Substitutions in a minibinder against a Paenibacillus phospholipase C/D domain-containing protein

Target, a phospholipase C/D domain-containing protein from Paenibacillus: MPWPMVHFAIASELISEPSPELLLGSLAPDSIHVRTNTRTEKAKTHLMAEAGRFATDEELEAFFESNKKLAYSDPKFMQYLCGYIAHIYTDRVWTFDIYPTYEVHPNGRSVYTQDVSKLEFMILRNWDGAREWLNELNVGRAFDLGGLLNLRCISIGERNLSF

Starting binder: MYKAFFALNSGENDSELQEKIKKLSSDDAEASLEEIKSVMREALSNFLSEEVVDEIIEDFEERLEEAGGAVSQIFVMVDGKRFLLMLEEED

Modelled complex:
Amino acid sequence: MPWPMVHFAIASELISEPSPELLLGSLAPDSIHVRTNTRTEKAKTHLMAEAGRFATDEELEAFFESNKKLAYSDPKFMQYLCGYIAHIYTDRVWTFDIYPTYEVHPNGRSVYTQDVSKLEFMILRNWDGAREWLNELNVGRAFDLGGLLNLRCISIGERNLSF
Amino acid sequence: MYKAFFALNSGENDSELQEKIKKLSSDDAEASLEEIKSVMREALSNFLSEEVVDEIIEDFEERLEEAGGAVSQIFVMVDGKRFLLMLEEED
């Protein structure tokens, strides 16, 4: 799976001046939920109908359609929603087009981890807006996407978190 | 020694912590793992319980060890409050 700076780079290619909400939405499916970060919970935040099966283009359009009333009335929510969908699309492309080249090598997972970390720091150091993207995360507004993140946070954290 | 980059929004105005984070995230800065963990604990404690912060730091350390001590990252968001850390070993 790609890491934060790749998601930011994709978001910046979609909109020439990415908003804080676009950038925050592009990370939101991967927000950590300690103790219950299971494949089932990750599938839900990544809009998978079944664990291990990525959403189709039609399913992603349906997800947008179910949220479009708020998206058309709130520009910040529109940006957050677009970032969220872009993350899932990027994960799909990455899993089918990038990761298989590592699976065929003996130490493929270790090599993958090293390559992804180098790419992340290469983007951060060489992409002229990149440090500003990190600062923009400080101010972006987060949204509840039909309870996906709120339900997962409440469910995951109730036994081990003091909310 | 590590090169680290942080982002934090805890919903609180904590200028002292934000300055510490900015300093540690500079191009010239390097930090020990203990210093990075101290900042993680301070940042996450602004919006998470001590028990949850302990679990997050333990998970972070486990993943860093699995990567041979070379690289790790973590992103946490609860109720719109969030913390991001990216770190890479600087030999």

All structures and binding effects described here, however plausible, were computed rather than measured.

The first design carried F75A/M77F in the binder's second strand, where F75 had rested against target L27 and S31, and M77 against target L24, A28 and S31. Relative to the starting binder, the pair was predicted to disfavor complex formation. No reliable binding arrangement emerged. Removing one ring may have left a cavity, or adding the other may have caused crowding. The starting binder remained the incumbent, the best design so far.

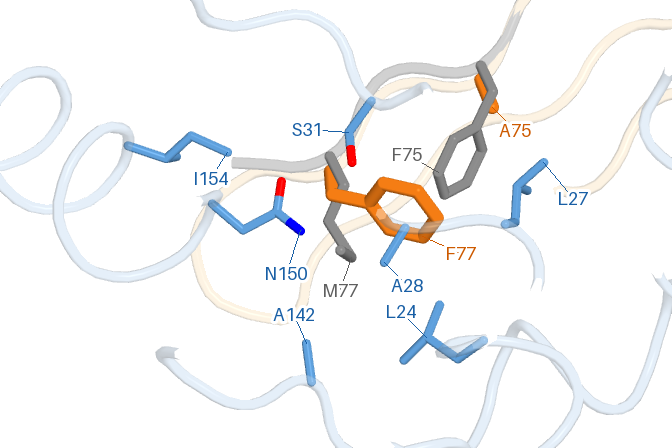
F75A/M77F near target L24, L27, A28 and S31, with old side chains gray, new ones orange and target residues blue. Each close-up shows one of several predicted models, with close polar atoms joined by dashes; the text follows the consensus of the predictions, so the two can differ.

N9D altered a first-strand asparagine that lay against target N138 and hydrogen-bonded to its backbone. Predicted affinity worsened, and the binder could not be placed with confidence. Aspartate has nearly the same shape but cannot donate a hydrogen bond, a likely drawback if the partner is a backbone carbonyl.

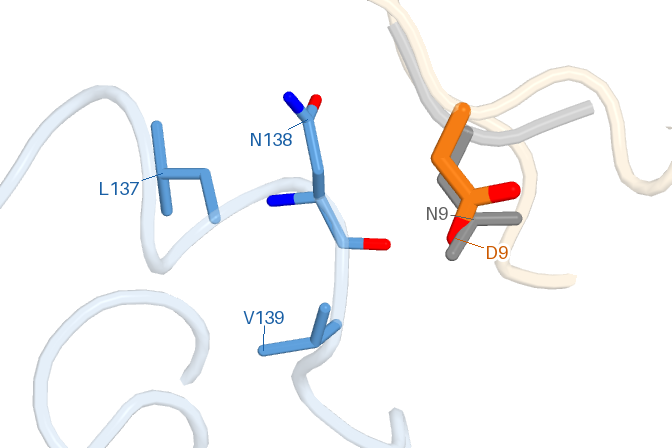
N9D beside target L137, N138 and V139.

R82T shortened a third-strand arginine that touched target L24 and hydrogen-bonded to the backbone of target L137 and G140. The computed affinity roughly equaled that of the incumbent, which stayed. Threonine only grazed L24 and L137, while binder L84 gained contact with target L134, perhaps offsetting the lost bonds.

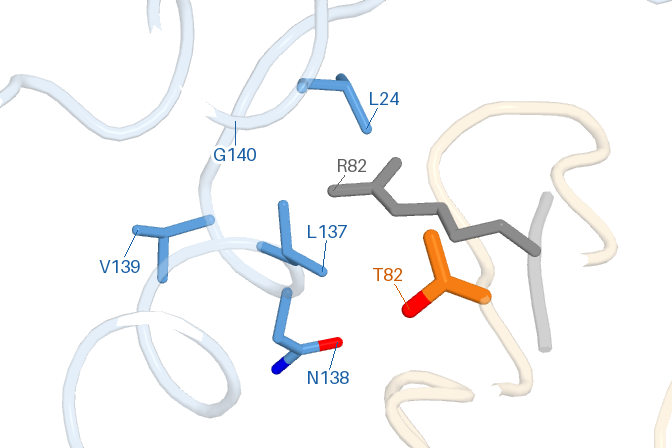
R82T near target L24, L137 and G140.

L84E replaced a third-strand leucine that sat against target P4. The substitution was predicted to be unfavorable, and no dependable model of the complex resulted. A carboxylate is costly to strip of water, and this nonpolar contact probably offered nothing in return.

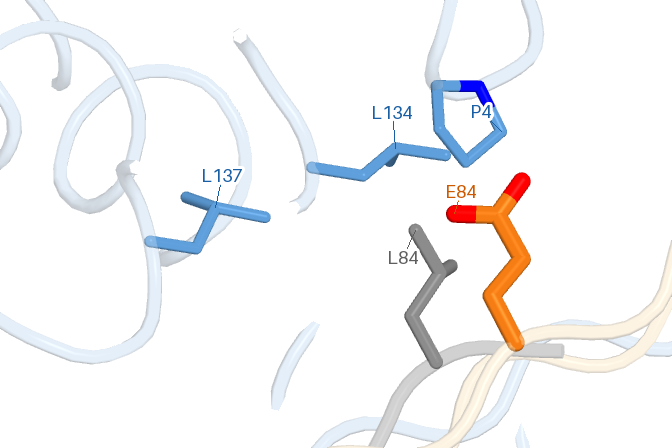
L84E with target P4, L134 and L137.

N9F put an aromatic ring in place of the asparagine bonded to the backbone of target N138. This binder was expected to hold the target less well than the incumbent, and its placement was uncertain. Like aspartate, phenylalanine has no side-chain donor, suggesting that added nonpolar surface could not replace the bond.

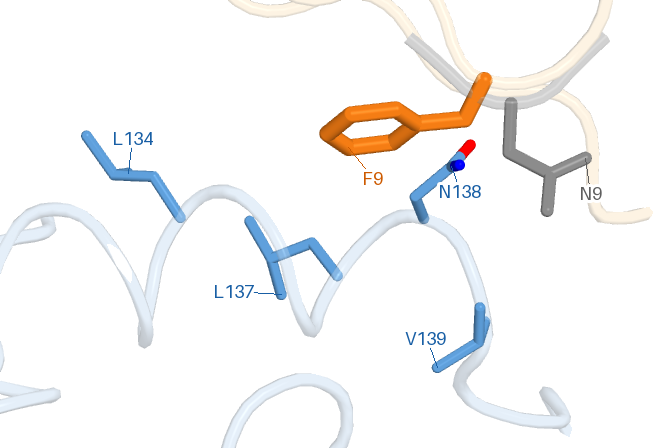
N9F near target L134, L137, N138 and V139.

L8V/R82D changed first-strand L8, whose backbone hydrogen-bonded to target N138, and the arginine that reached target L24, L137 and G140. Predicted recognition of the target was about equal to that of the incumbent, which was retained. V8 merely brushed N138, and D82 brushed L24, L137 and N138. A new backbone-to-backbone hydrogen bond between binder D79 and target L151 may have compensated.

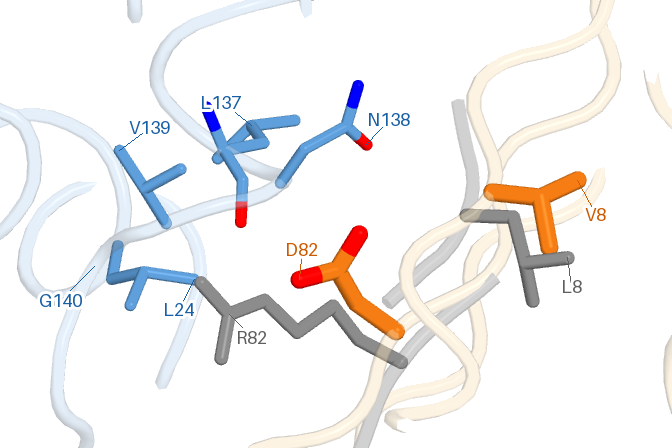
L8V/R82D with target L24, L137, N138 and G140.

V52W/A67M enlarged two residues of the binder's third helix, which had lightly touched target V34 and T113, respectively. In the prediction, the pair left complex formation essentially unaffected, and it was not kept. W52 lay against target I154 and L161, and M67 against target W3 and T113. The added contacts did not explain the unchanged result.

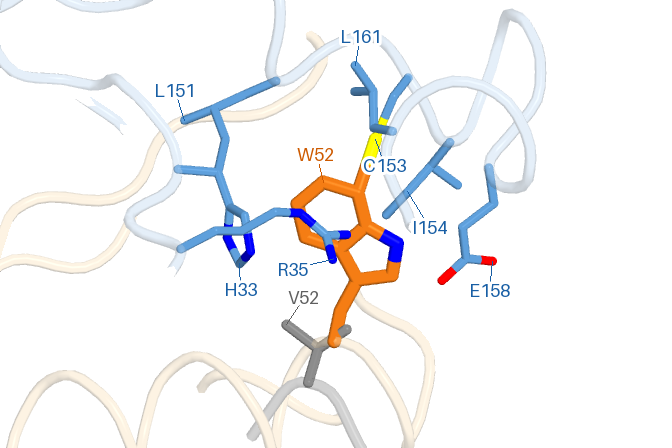
V52W near target R35, I154 and L161.

F5Y/L8F changed two first-strand residues. F5 had nestled against target F121, L124 and R131, and the backbone of L8 had bonded to target N138. Predicted affinity improved greatly, and this design became the incumbent. Y5 and F8 preserved those same interactions, while binder A7 gained contact with target L137. The strand may have settled more snugly, but so small a change in contacts hardly explained the gain, and neither substitution could be credited alone.

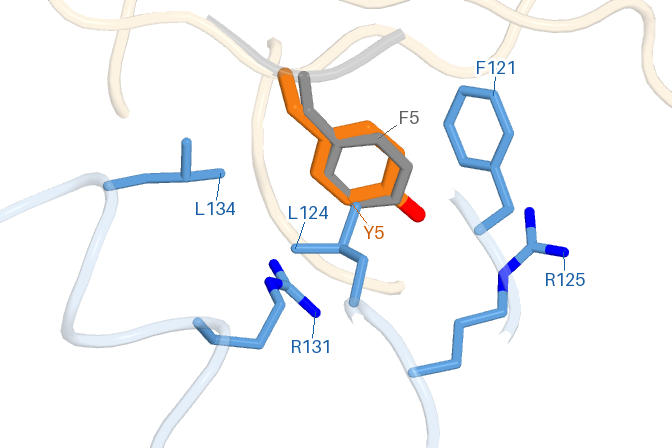
F5Y among target F121, L124, R125 and R131.

V52W was then made by itself on the F5Y/L8F background, where the valine rested against target V34. The computed affinity trailed that of the incumbent. Tryptophan only skimmed V34, and binder R82 lost contact with target L24. The large ring apparently found no useful seat, although the different background prevented any conclusion about A67M in the earlier pair.

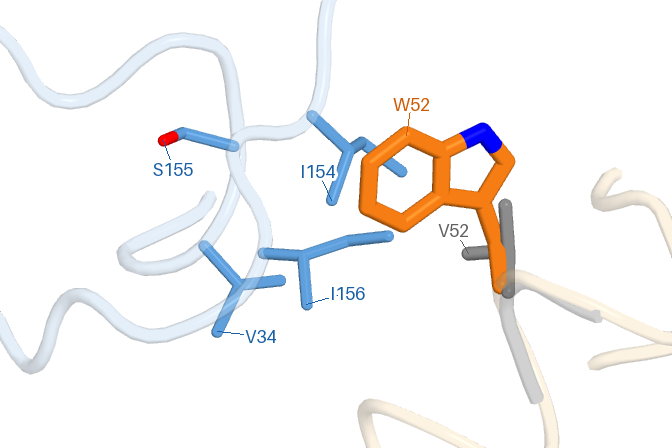
V52W near target V34, I154, S155 and I156.

R82E reversed the charge of the residue that touched target L24 and bonded to the backbone of L137 and G140. It was predicted to be strongly unfavorable. The binder shifted, leaving E82 against L137 without either hydrogen bond and separating binder V52 from target V34. Binder F75 gained a backbone bond to target S155, but binder R63 pressed against the like-charged target R159. Since threonine, and aspartate alongside L8V, had been tolerated on the starting background, the shift or the new background may have mattered more than charge alone.

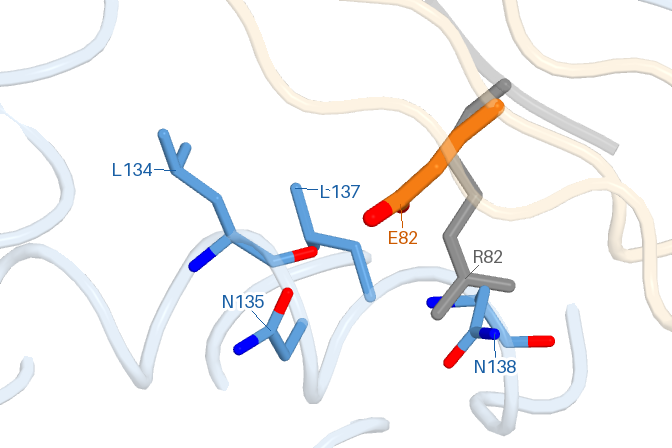
R82E near target L134, N135, L137 and N138, with the old binder laid onto the new pose.

V71S replaced a second-strand valine that contacted target W3, S117 and F121. The resulting binder was expected to hold the target better than the incumbent, and it took over with F5Y/L8F/V71S. Serine gave up F121 but stayed against W3 and hydrogen-bonded to S117, while binder M86 gained contact with target E120. A small hydroxyl side chain probably suited S117 because it offered a polar partner that valine could not.

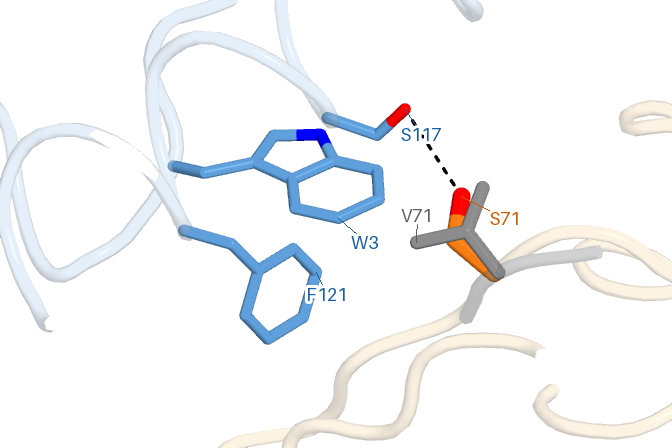
V71S with target W3, S117 and F121.

M86Q altered a third-strand methionine lodged among target M5, E120, F121 and L134. Predicted recognition of the target was far poorer than in the incumbent. Glutamine touched target P4 and F121 and hydrogen-bonded to E120, and binder E90 gained a salt bridge to target R125, but the contacts with M5 and L134 disappeared. The new polar bonds apparently could not pay for placing an amide in a largely hydrophobic pocket.

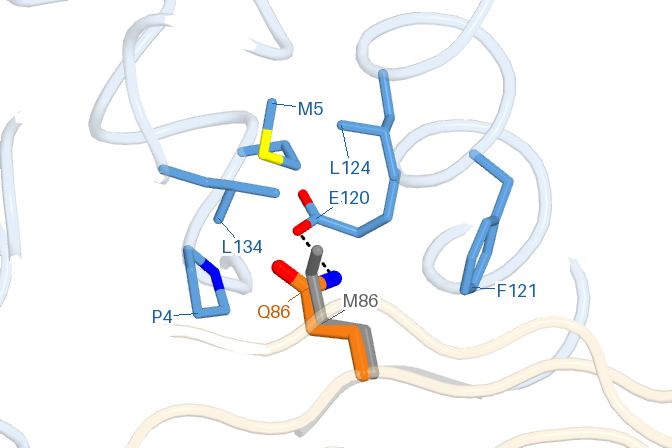
M86Q among target P4, M5, E120, F121 and L134.

R82N/M86V shortened both the arginine reaching target L24, L137 and G140 and the methionine among target M5, E120, F121 and L134. Relative to the incumbent, the pair was predicted to disfavor complex formation. N82 kept L24 and the bond to L137 but lost G140. V86 touched target P4, E120 and F121 but missed M5 and L134. Binder Y5 and A7 picked up L134, and binder E90 formed a salt bridge with target R125. Lost reach at either position could have been responsible.

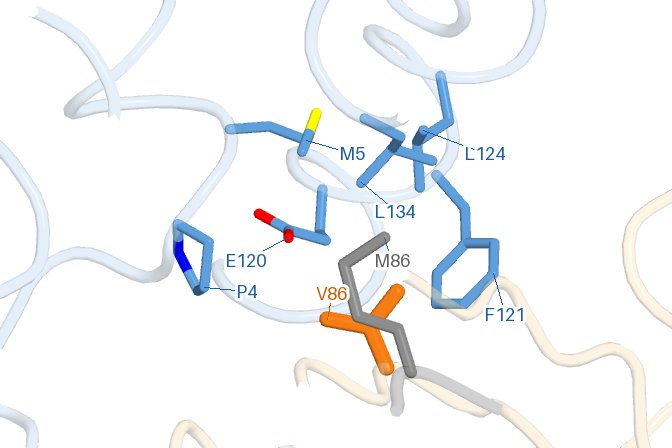
M86V among target P4, M5, E120, F121 and L134.

A7W/V52A enlarged the first-strand alanine lying against target L137 and trimmed the helical valine, which in this incumbent grazed target I154. Predicted affinity worsened sharply. W7 met target L134, N135 and N138 instead of L137, and A52 skimmed target I156. Binder D59 also gained contact with I156, while binder M86 lost target E120. The tryptophan may have wedged the strand out of place, but its effect could not be separated from that of V52A.

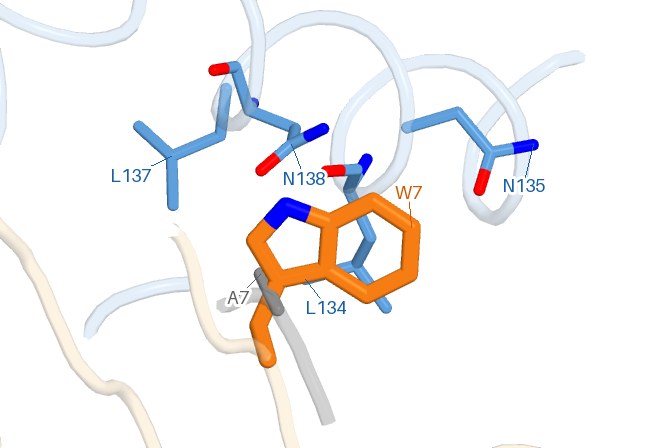
A7W near target L134, N135, L137 and N138.

N9I placed a branched hydrocarbon where asparagine had bonded to the backbone of target N138. The computed affinity fell short of the incumbent's. Isoleucine still lay against N138, and binder R63 gained contact with target W3, but the hydrogen bond was gone. All three replacements at position 9 thus pointed to a need for the side-chain donor.

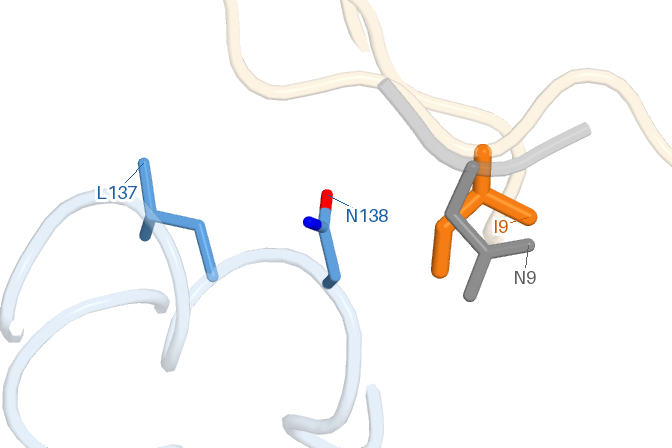
N9I beside target L137 and N138.

L84F enlarged the leucine that now touched target P4 and L137. The substitution was predicted to be highly unfavorable. Phenylalanine kept both partners and added target L134, while binder M86 lost L134 and met target L124. The ring may have displaced its neighbor. Together with L84E, this suggested a site sensitive to size as well as polarity.

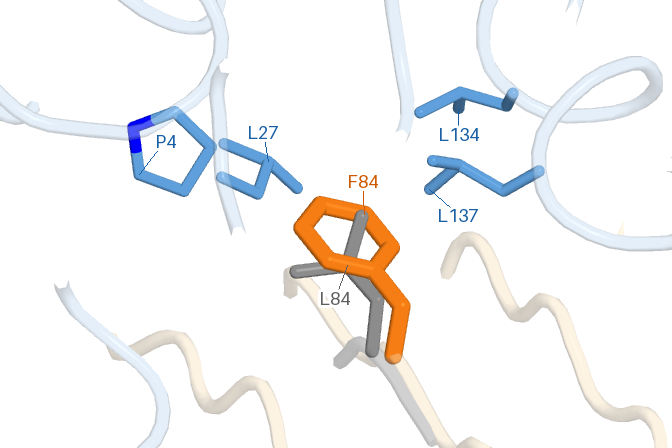
L84F with target P4, L27, L134 and L137.

The best design overall carried F5Y/L8F/V71S. It was predicted to bind far better than the starting binder, with a confidently modelled interface.

Final binder: MYKAYFAFNSGENDSELQEKIKKLSSDDAEASLEEIKSVMREALSNFLSEEVVDEIIEDFEERLEEAGGASSQIFVMVDGKRFLLMLEEED

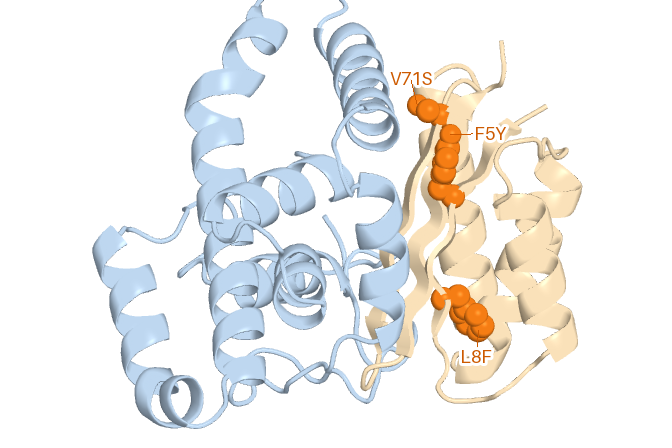
The final complex, with the target pale blue, the binder pale orange and the side chains that differ from the start as orange spheres.

For this target, the predictions favored a sheet presenting closely fitted hydrophobic side chains, with a few well-placed polar groups. Binder L84 suited target P4 and L137 as a medium-sized aliphatic residue, and M86 suited the pocket of target M5, E120, F121 and L134 as a long, flexible, nonpolar one. Binder Y5, against target F121, L124 and R131, was favored together with F8. On less direct evidence, binder F75 and M77 were worth keeping against target L24, L27, A28 and S31, as was a small residue at position 7 beside target L137.

Among polar contacts, the predictions favored a donor at binder position 9 for the backbone of target N138 and a small hydroxyl at 71 for target S117. Arginine was the safest choice at 82, although it had been replaceable in the starting binder. Salt bridges from binder D27 and E88 to target R131 and R125 were present in the final model but never tested. The choices to avoid were charge or an aromatic ring at 84, glutamine at 86, glutamate at 82, a side chain without a donor at 9, and tryptophan at 52, where added bulk brought no predicted gain.